Client: What are the two sequences?

Consultant: The target is a Rieske domain-containing protein from Sphingomonadaceae: MKRYFPALPVSAFEGDCLRGVEVAGRQILIARVCGEFFGASNICPHAGSPLSMGRLAGTIVQCSLHGIRFRLSDGKVVGAAACGALPVYRTRVKDGIVEVEIPDSVLKKP

The starting design is an 88-residue minibinder: GLEEEFERLFARLPPRMRRALELVLRKRREIMGEPFSPEERVMLARVYLNEGEAPLPPEFLERNFDVFRAAFKELAEQERRERRRARQ

Modelled complex:
């Protein structure tokens, strides 16, 4: 089962940018790119740097520590870095709120 | 032993990576009240040196995210201050 959780209001985004937020016990990255929203883990899977502190270029986020680049559409690494893919999550906008779809297998238990 | 291994790896880190790791180690003590284990310190140094090691385990990253966030927030603040001074 998959559920949508509220993350951030649309108004928290000014232009194309990255925001970090905790959703359902998980550290989530939300990116706005040309009016569209993308969701992913905010934890760089290589060395733990928050991706929200990195750089956004189109749908590519670049980690601020080792410069590993991830495509937000599918989480795949861009280039030759030896690193696992970034978990990505679907988003939607409901009543002015960006929501993130988090599968039950990812949700933390109490 | 593990402390000697850590010191060898630490000495090889580029300056920015060394500062990042120092902040991560310090924030661990500040936020969690205890240091990383010797094994964890060596693992961190190897990954930060980035010489083909496996990435940090996902559970380790999740468990310590507040530590990483605090460390990288402070690193960014330090770098911002350095850039302002260099322009004056």
């Amino acid at each position: 089962m998959k559920r949508y959780f509220p993350a951030l209001p649309v108004s928290a985004f000014e232009g194309d940018c990255l925001r970090g937020v905790e959703v359902a016990g998980r550290q989530i990255l939300i990116a706005r790119v040309c009016g569209e929203f993308f969701g992913a883990s905010n934890i760089c899977p290589h060395a733990g740097s928050p991706l929200s502190m990195g750089r956004l270029a189109g749908t590519i986020v670049q980690c601020s520590l080792h410069g590993i680049r991830f495509r937000l559409s599918d989480g795949k690494v861009v280039g030759a870095a030896a690193c696992g893919a970034l978990p990505v999550y679907r988003t939607r906008v409901k009543d002015g709120i960006v929501e993130v779809e988090i599968p039950d297998s990812v949700l933390k238990k109490p | 032993g593990l402390e000697e291994e850590f010191e060898r790896l630490f000495a090889r880190l580029p300056p920015r990576m060394r500062r990042a790791l120092e902040l991560v180690l310090r924030k661990r003590r500040e936020i969690m009240g205890e240091p990383f284990s010797p094994e964890e310190r060596v693992m961190l140094a190897r990954v930060y040196l980035n010489e083909g090691e496996a990435p940090l385990p996902p559970e380790f990253l999740e468990r310590n995210f507040d530590v990483f966030r605090a460390a990288f927030k402070e690193l960014a603040e330090q770098e911002r201050r350095e850039r302002r001074r260099a322009r004056q």

Client: Where do they meet?

Consultant: Mostly along the target's loops, from N42 to P50 and S64 to H66, with R26 and Q27 on a strand. The binder uses helices 2, 3 and 4 and the loop between the last two. All structures and effects here are computed predictions of the interface, not measurements. Each design is compared with the reference, the best so far.

Client: What happens with N to Y at position 50 and E to W at position 62?

Consultant: Predicted affinity is about unchanged, so neither stays. Loop residue 50 trades its hydrogen bond to target H46 for packing on H46 and I68. On helix 4, residue 62 loses its salt bridge to target R26 and lies against K109 and P110. Gains and losses may cancel.

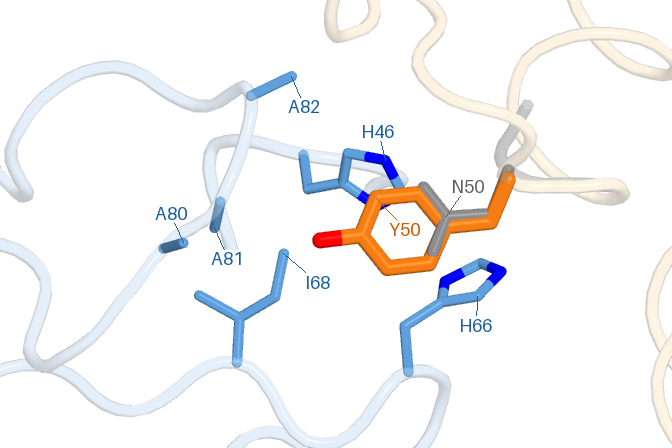
N to Y at position 50 near target H46, H66 and I68, with the old side chain gray, the new one orange and target residues blue. These views use one predicted model apiece and draw its polar contacts as dashes; the description keeps to bonds found in a majority of the models.

Client: And Y to L at position 48 with F to P at position 65?

Consultant: The pair is predicted to destabilize the complex. Y48, on helix 3, normally touches target A47, L65 and H66, while F65, on helix 4, covers target Q27, N42, I43 and P50. The variant has no reliable pose, so blame is uncertain, though proline generally disrupts helices.

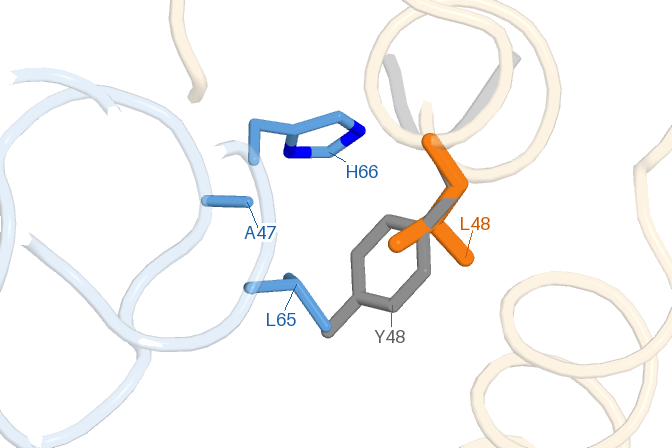
Y to L at position 48, with target A47, L65 and H66.

Client: What about F to V at position 65?

Consultant: Predicted affinity decreases, and the binder's placement is again uncertain. Valine is probably too short to span the patch the ring covers.

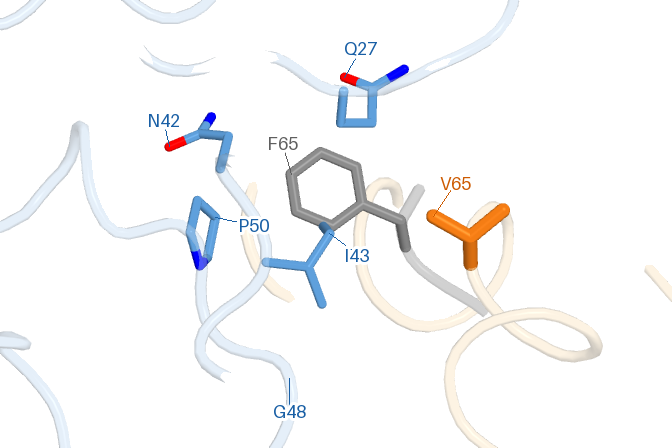
F to V at position 65, with target Q27, N42, I43 and P50.

Client: Y to F at position 48?

Consultant: Predicted affinity holds roughly level, and the reference stands. Phenylalanine loses the packing and hydrogen bond with target A47, but still meets target L65 and bonds to H66 through its backbone. The hydroxyl seems dispensable in this setting.

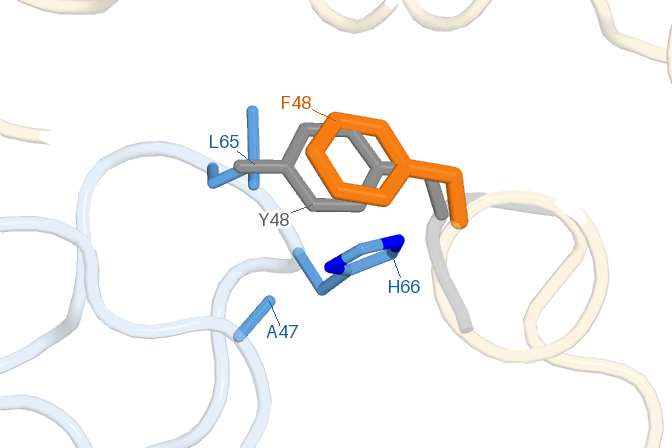
Y to F at position 48 beside target A47, L65 and H66.

Client: How does V to H at position 47 fare?

Consultant: It is predicted to destabilize the complex. Valine, on helix 3, rests against target H46 and A47; histidine makes only a backbone hydrogen bond to H46. Binder P55 and L56 also lose their contacts with H46, suggesting that the larger, polar ring fits poorly.

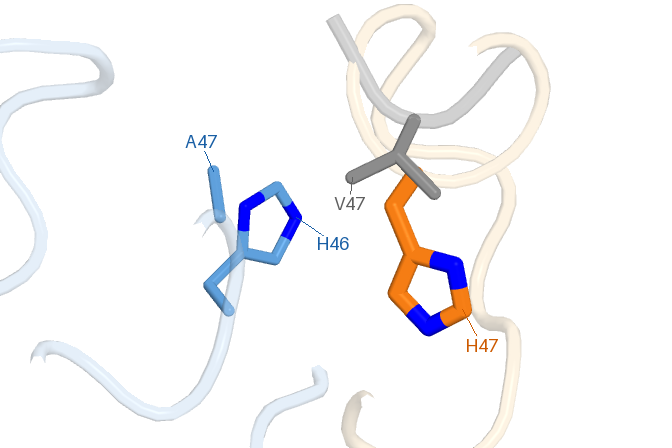
V to H at position 47, with target H46 and A47.

Client: M to L at position 17 with R to W at position 69?

Consultant: Predicted affinity increases, and this design becomes the reference. On helix 2, leucine keeps methionine's contact with target L65 but not H66. On helix 4, tryptophan retains target P50 and adds Q27, while binder F65 leaves P50. A broad ring suits packing against proline, but either substitution could be responsible.

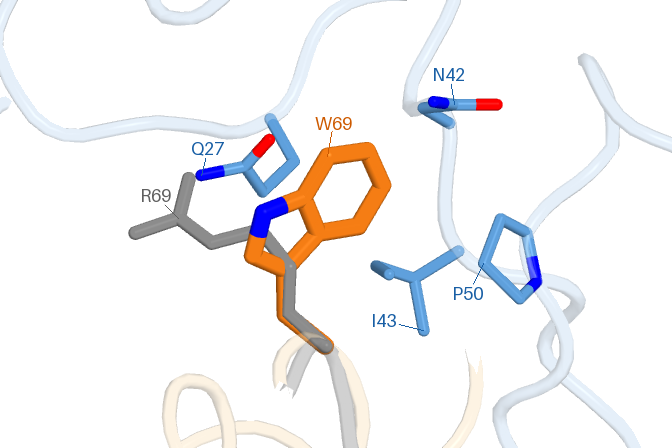
R to W at position 69 near target Q27 and P50, with the old binder laid onto the new pose.

Client: F to L at position 72?

Consultant: This is predicted to stabilize the complex greatly and is carried forward. The phenylalanine on helix 4 touches target G48, S49, P50 and L65; leucine sits on P50 and M53. Binder L61 and E62 gain packing, although Y48 loses its hold on target A47. The smaller side chain may let the helix settle better.

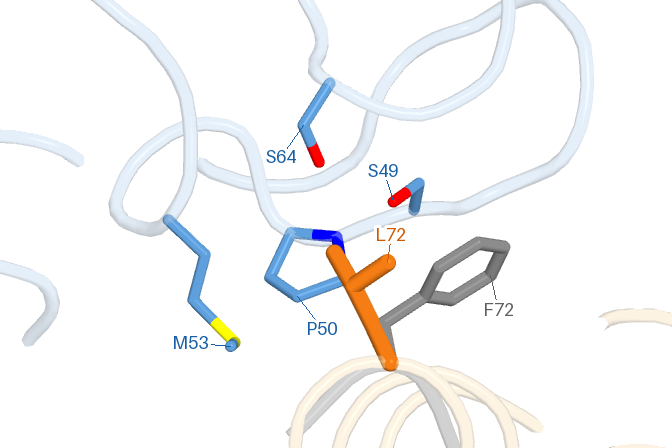
F to L at position 72 near target P50 and M53, with the old binder laid onto the new pose.

Client: F to N at position 68?

Consultant: Predicted affinity decreases sharply, with no dependable pose. F68, on helix 4, lies over target G48. Glycine leaves the backbone exposed for a flat ring to cover, which a small polar amide probably cannot do.

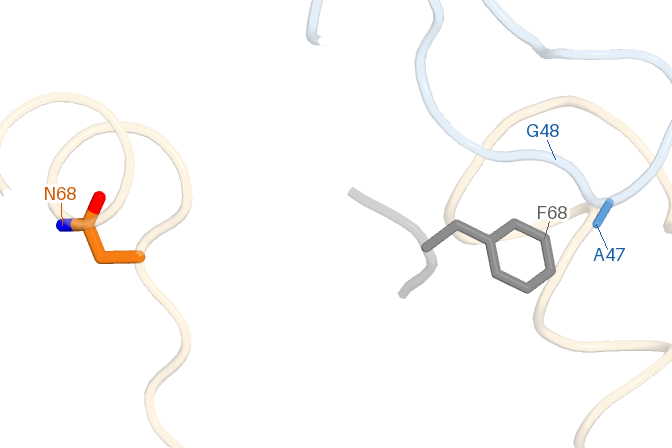
F to N at position 68 near target A47 and G48, with the variant laid onto the earlier design's pose.

Client: Y to R at position 48 with P to N at position 55?

Consultant: Together they are predicted to destabilize the complex severely. Arginine keeps target H66 but loses L65, and binder V47 comes off target A47. Asparagine reaches target P45, which the loop's proline only grazes. Lost nonpolar packing may be the cost, though neither substitution is isolated.

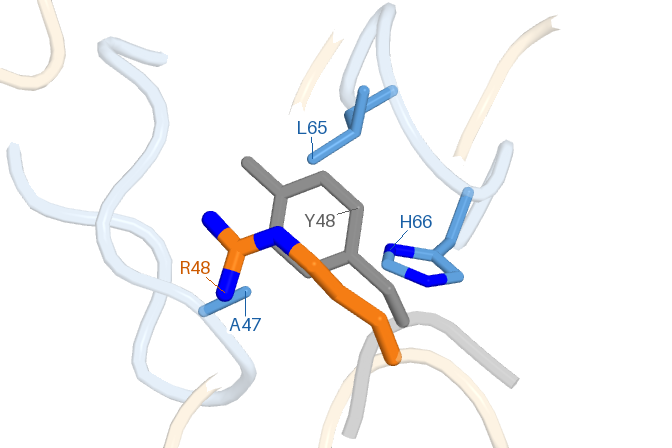
Y to R at position 48, with target A47, L65 and H66.

Client: A to L at position 20 with L to M at position 72?

Consultant: Predicted affinity decreases. Residue 20, on helix 2, now presses on target L65, previously just within reach, and methionine keeps leucine's partners, target P50 and M53. Binder L17 loses a contact with target H66, but the cause remains unclear.

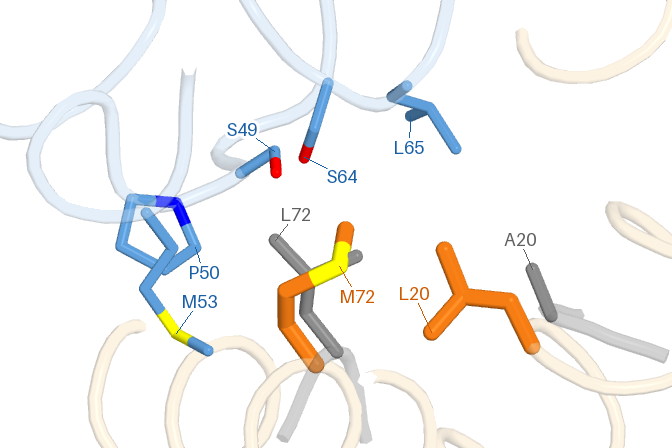
L to M at position 72 and A to L at position 20, with target P50, M53 and L65.

Client: G to P at position 52?

Consultant: Predicted affinity hardly moves, so glycine stays. This loop residue only brushes target A82, and proline finds no lasting contact.

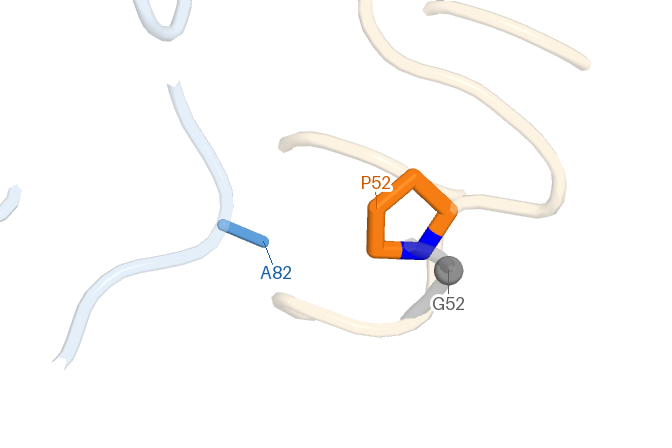
G to P at position 52 near target A82.

Client: A to M at position 76?

Consultant: The substitution is predicted to stabilize the complex, giving a new reference. From helix 4, alanine scarcely reaches target M53, whereas methionine packs against it, plausibly extending the nonpolar interface. Binder R16 and V47 also gain hydrogen bonds, and Y48 regains target A47.

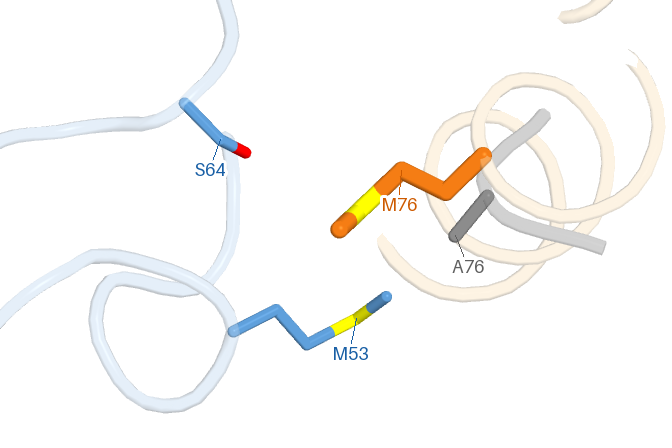
A to M at position 76, with target M53 and S64.

Client: L to F at position 56?

Consultant: Predicted affinity decreases steeply. The loop's leucine lightly touches target H46 and A47; phenylalanine meets target G58 instead, and binder Y48 loses target A47. The bulkier ring may shift the binder's seating.

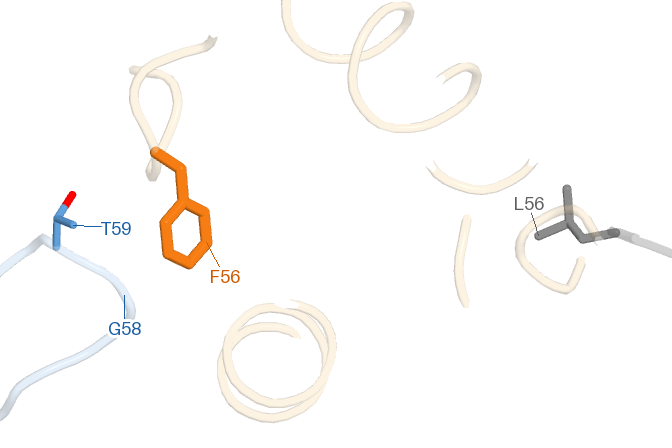
L to F at position 56 near target G58 and T59, with the old binder laid onto the new pose.

Client: W to K at position 69?

Consultant: Predicted affinity stays about the same, and tryptophan is retained. It now touches target P50 and M53, while lysine keeps only P50, so a ring appears unnecessary here.

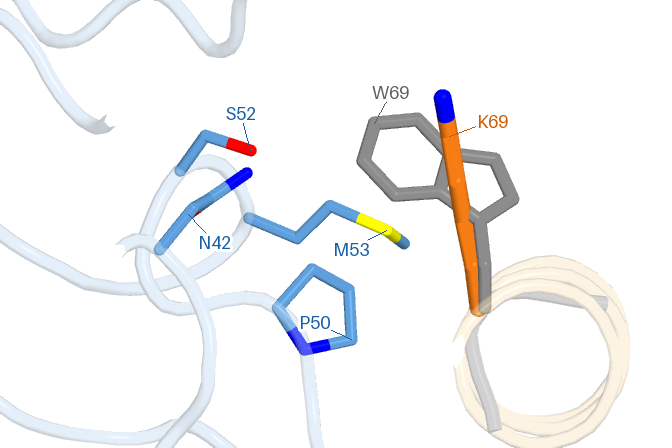
W to K at position 69, with target P50 and M53.

Client: V to A at position 47 with L to Y at position 75?

Consultant: These are predicted to destabilize the complex strongly. Alanine keeps the backbone hydrogen bond to target H46 but loses valine's packing on H46 and A47. On helix 4, residue 75 goes from skimming target L65 to no consistent contact. Binder R16 also loses its bond to target S64. Either substitution could contribute.

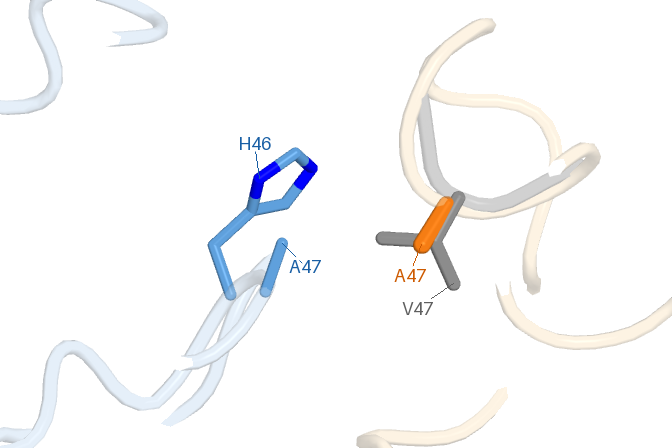
V to A at position 47, with target H46 and A47.

Client: L to F at position 61?

Consultant: Predicted affinity decreases. This helix 4 residue keeps target A47 and G48 but exchanges P45 for I43. Despite gains elsewhere, binder V47 and Y48 lose packing on target H46 and H66 respectively, so the ring may push helix 3 out of place.

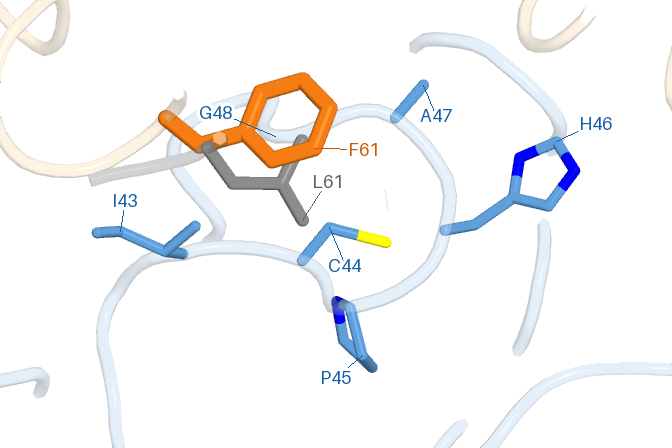
L to F at position 61, with target I43, P45, A47 and G48.

Client: Y to W at position 48?

Consultant: There is a large decrease in predicted affinity. Tryptophan keeps tyrosine's contacts, while target A47 swaps binder V47 for L56. Crowding is possible, but the contacts do not explain so great a loss.

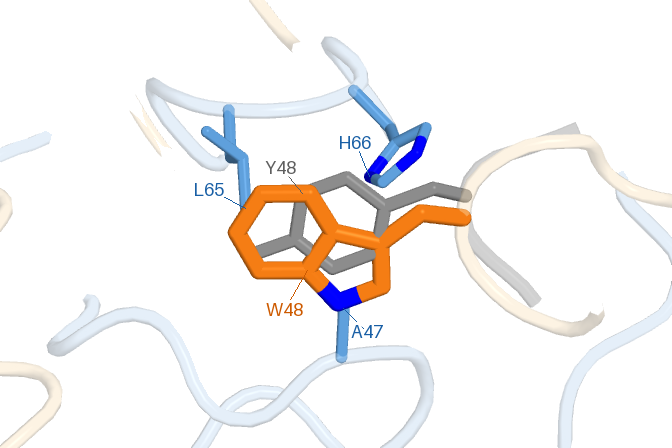
Y to W at position 48, with target A47, L65 and H66.

Client: And Y to F at position 48 on this reference?

Consultant: Here it is predicted to destabilize the complex greatly. Phenylalanine keeps target L65 and the backbone bond to H66 but loses packing on A47 and H66. Since it was neutral earlier, the hydroxyl's value seems to depend on the surrounding interface.

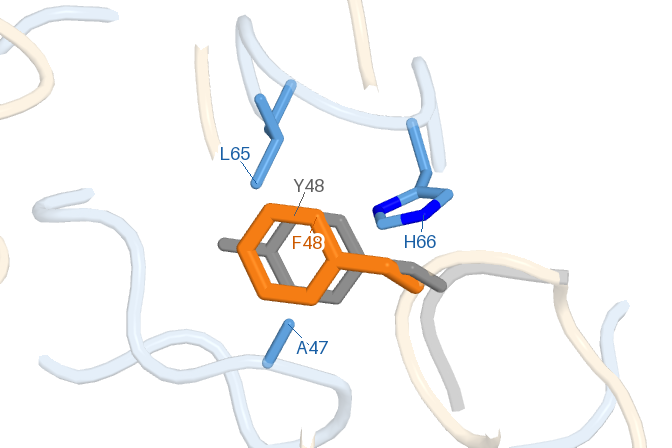
Y to F at position 48, with target A47, L65 and H66.

Client: F to L at position 68?

Consultant: Predicted affinity decreases substantially. Leucine still touches target G48, but binder V47 loses its bond to target H46 and Y48 leaves target A47. Being nonpolar is apparently not enough; the ring's shape may matter.

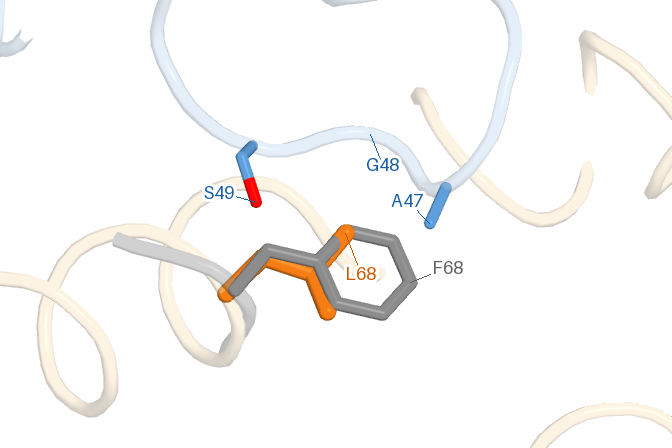
F to L at position 68, with target A47, G48 and S49.

Client: Which design is best overall?

Consultant: The one combining M to L at position 17, R to W at position 69, F to L at position 72 and A to M at position 76. Its modelled interface is confident, and its predicted affinity is far above the start's: GLEEEFERLFARLPPRLRRALELVLRKRREIMGEPFSPEERVMLARVYLNEGEAPLPPEFLERNFDVFWAALKELMEQERRERRRARQ

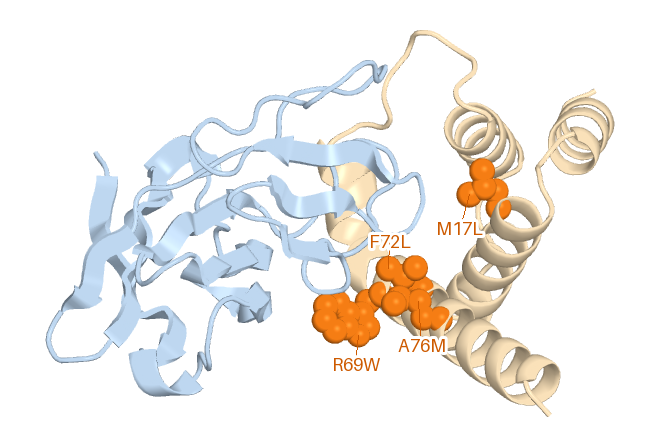
The final complex, with the target pale blue, the binder pale orange and side chains that differ from the start as orange spheres.

Client: So what does this target want from a binder?

Consultant: The predictions favor closely fitted, largely nonpolar cover of its loops. On helix 4, that means phenylalanine at 68 over target G48 and at 65 over I43 and P50, leucine at 61 against P45 to G48, and flexible aliphatic side chains, L72 and M76, against target M53. On helix 3, they favor compact valine at 47 beside target H46 and tyrosine at 48 across A47, L65 and H66.

Binder R16, N50 and E62 supply polar contacts and L17 adds packing, though none is tested alone. Positions 52 and 69 tolerate the alternatives tried. The predictions argue against shrinking 65 or 68, replacing the tyrosine at 48, and placing rings at 47, 56, 61 or 72.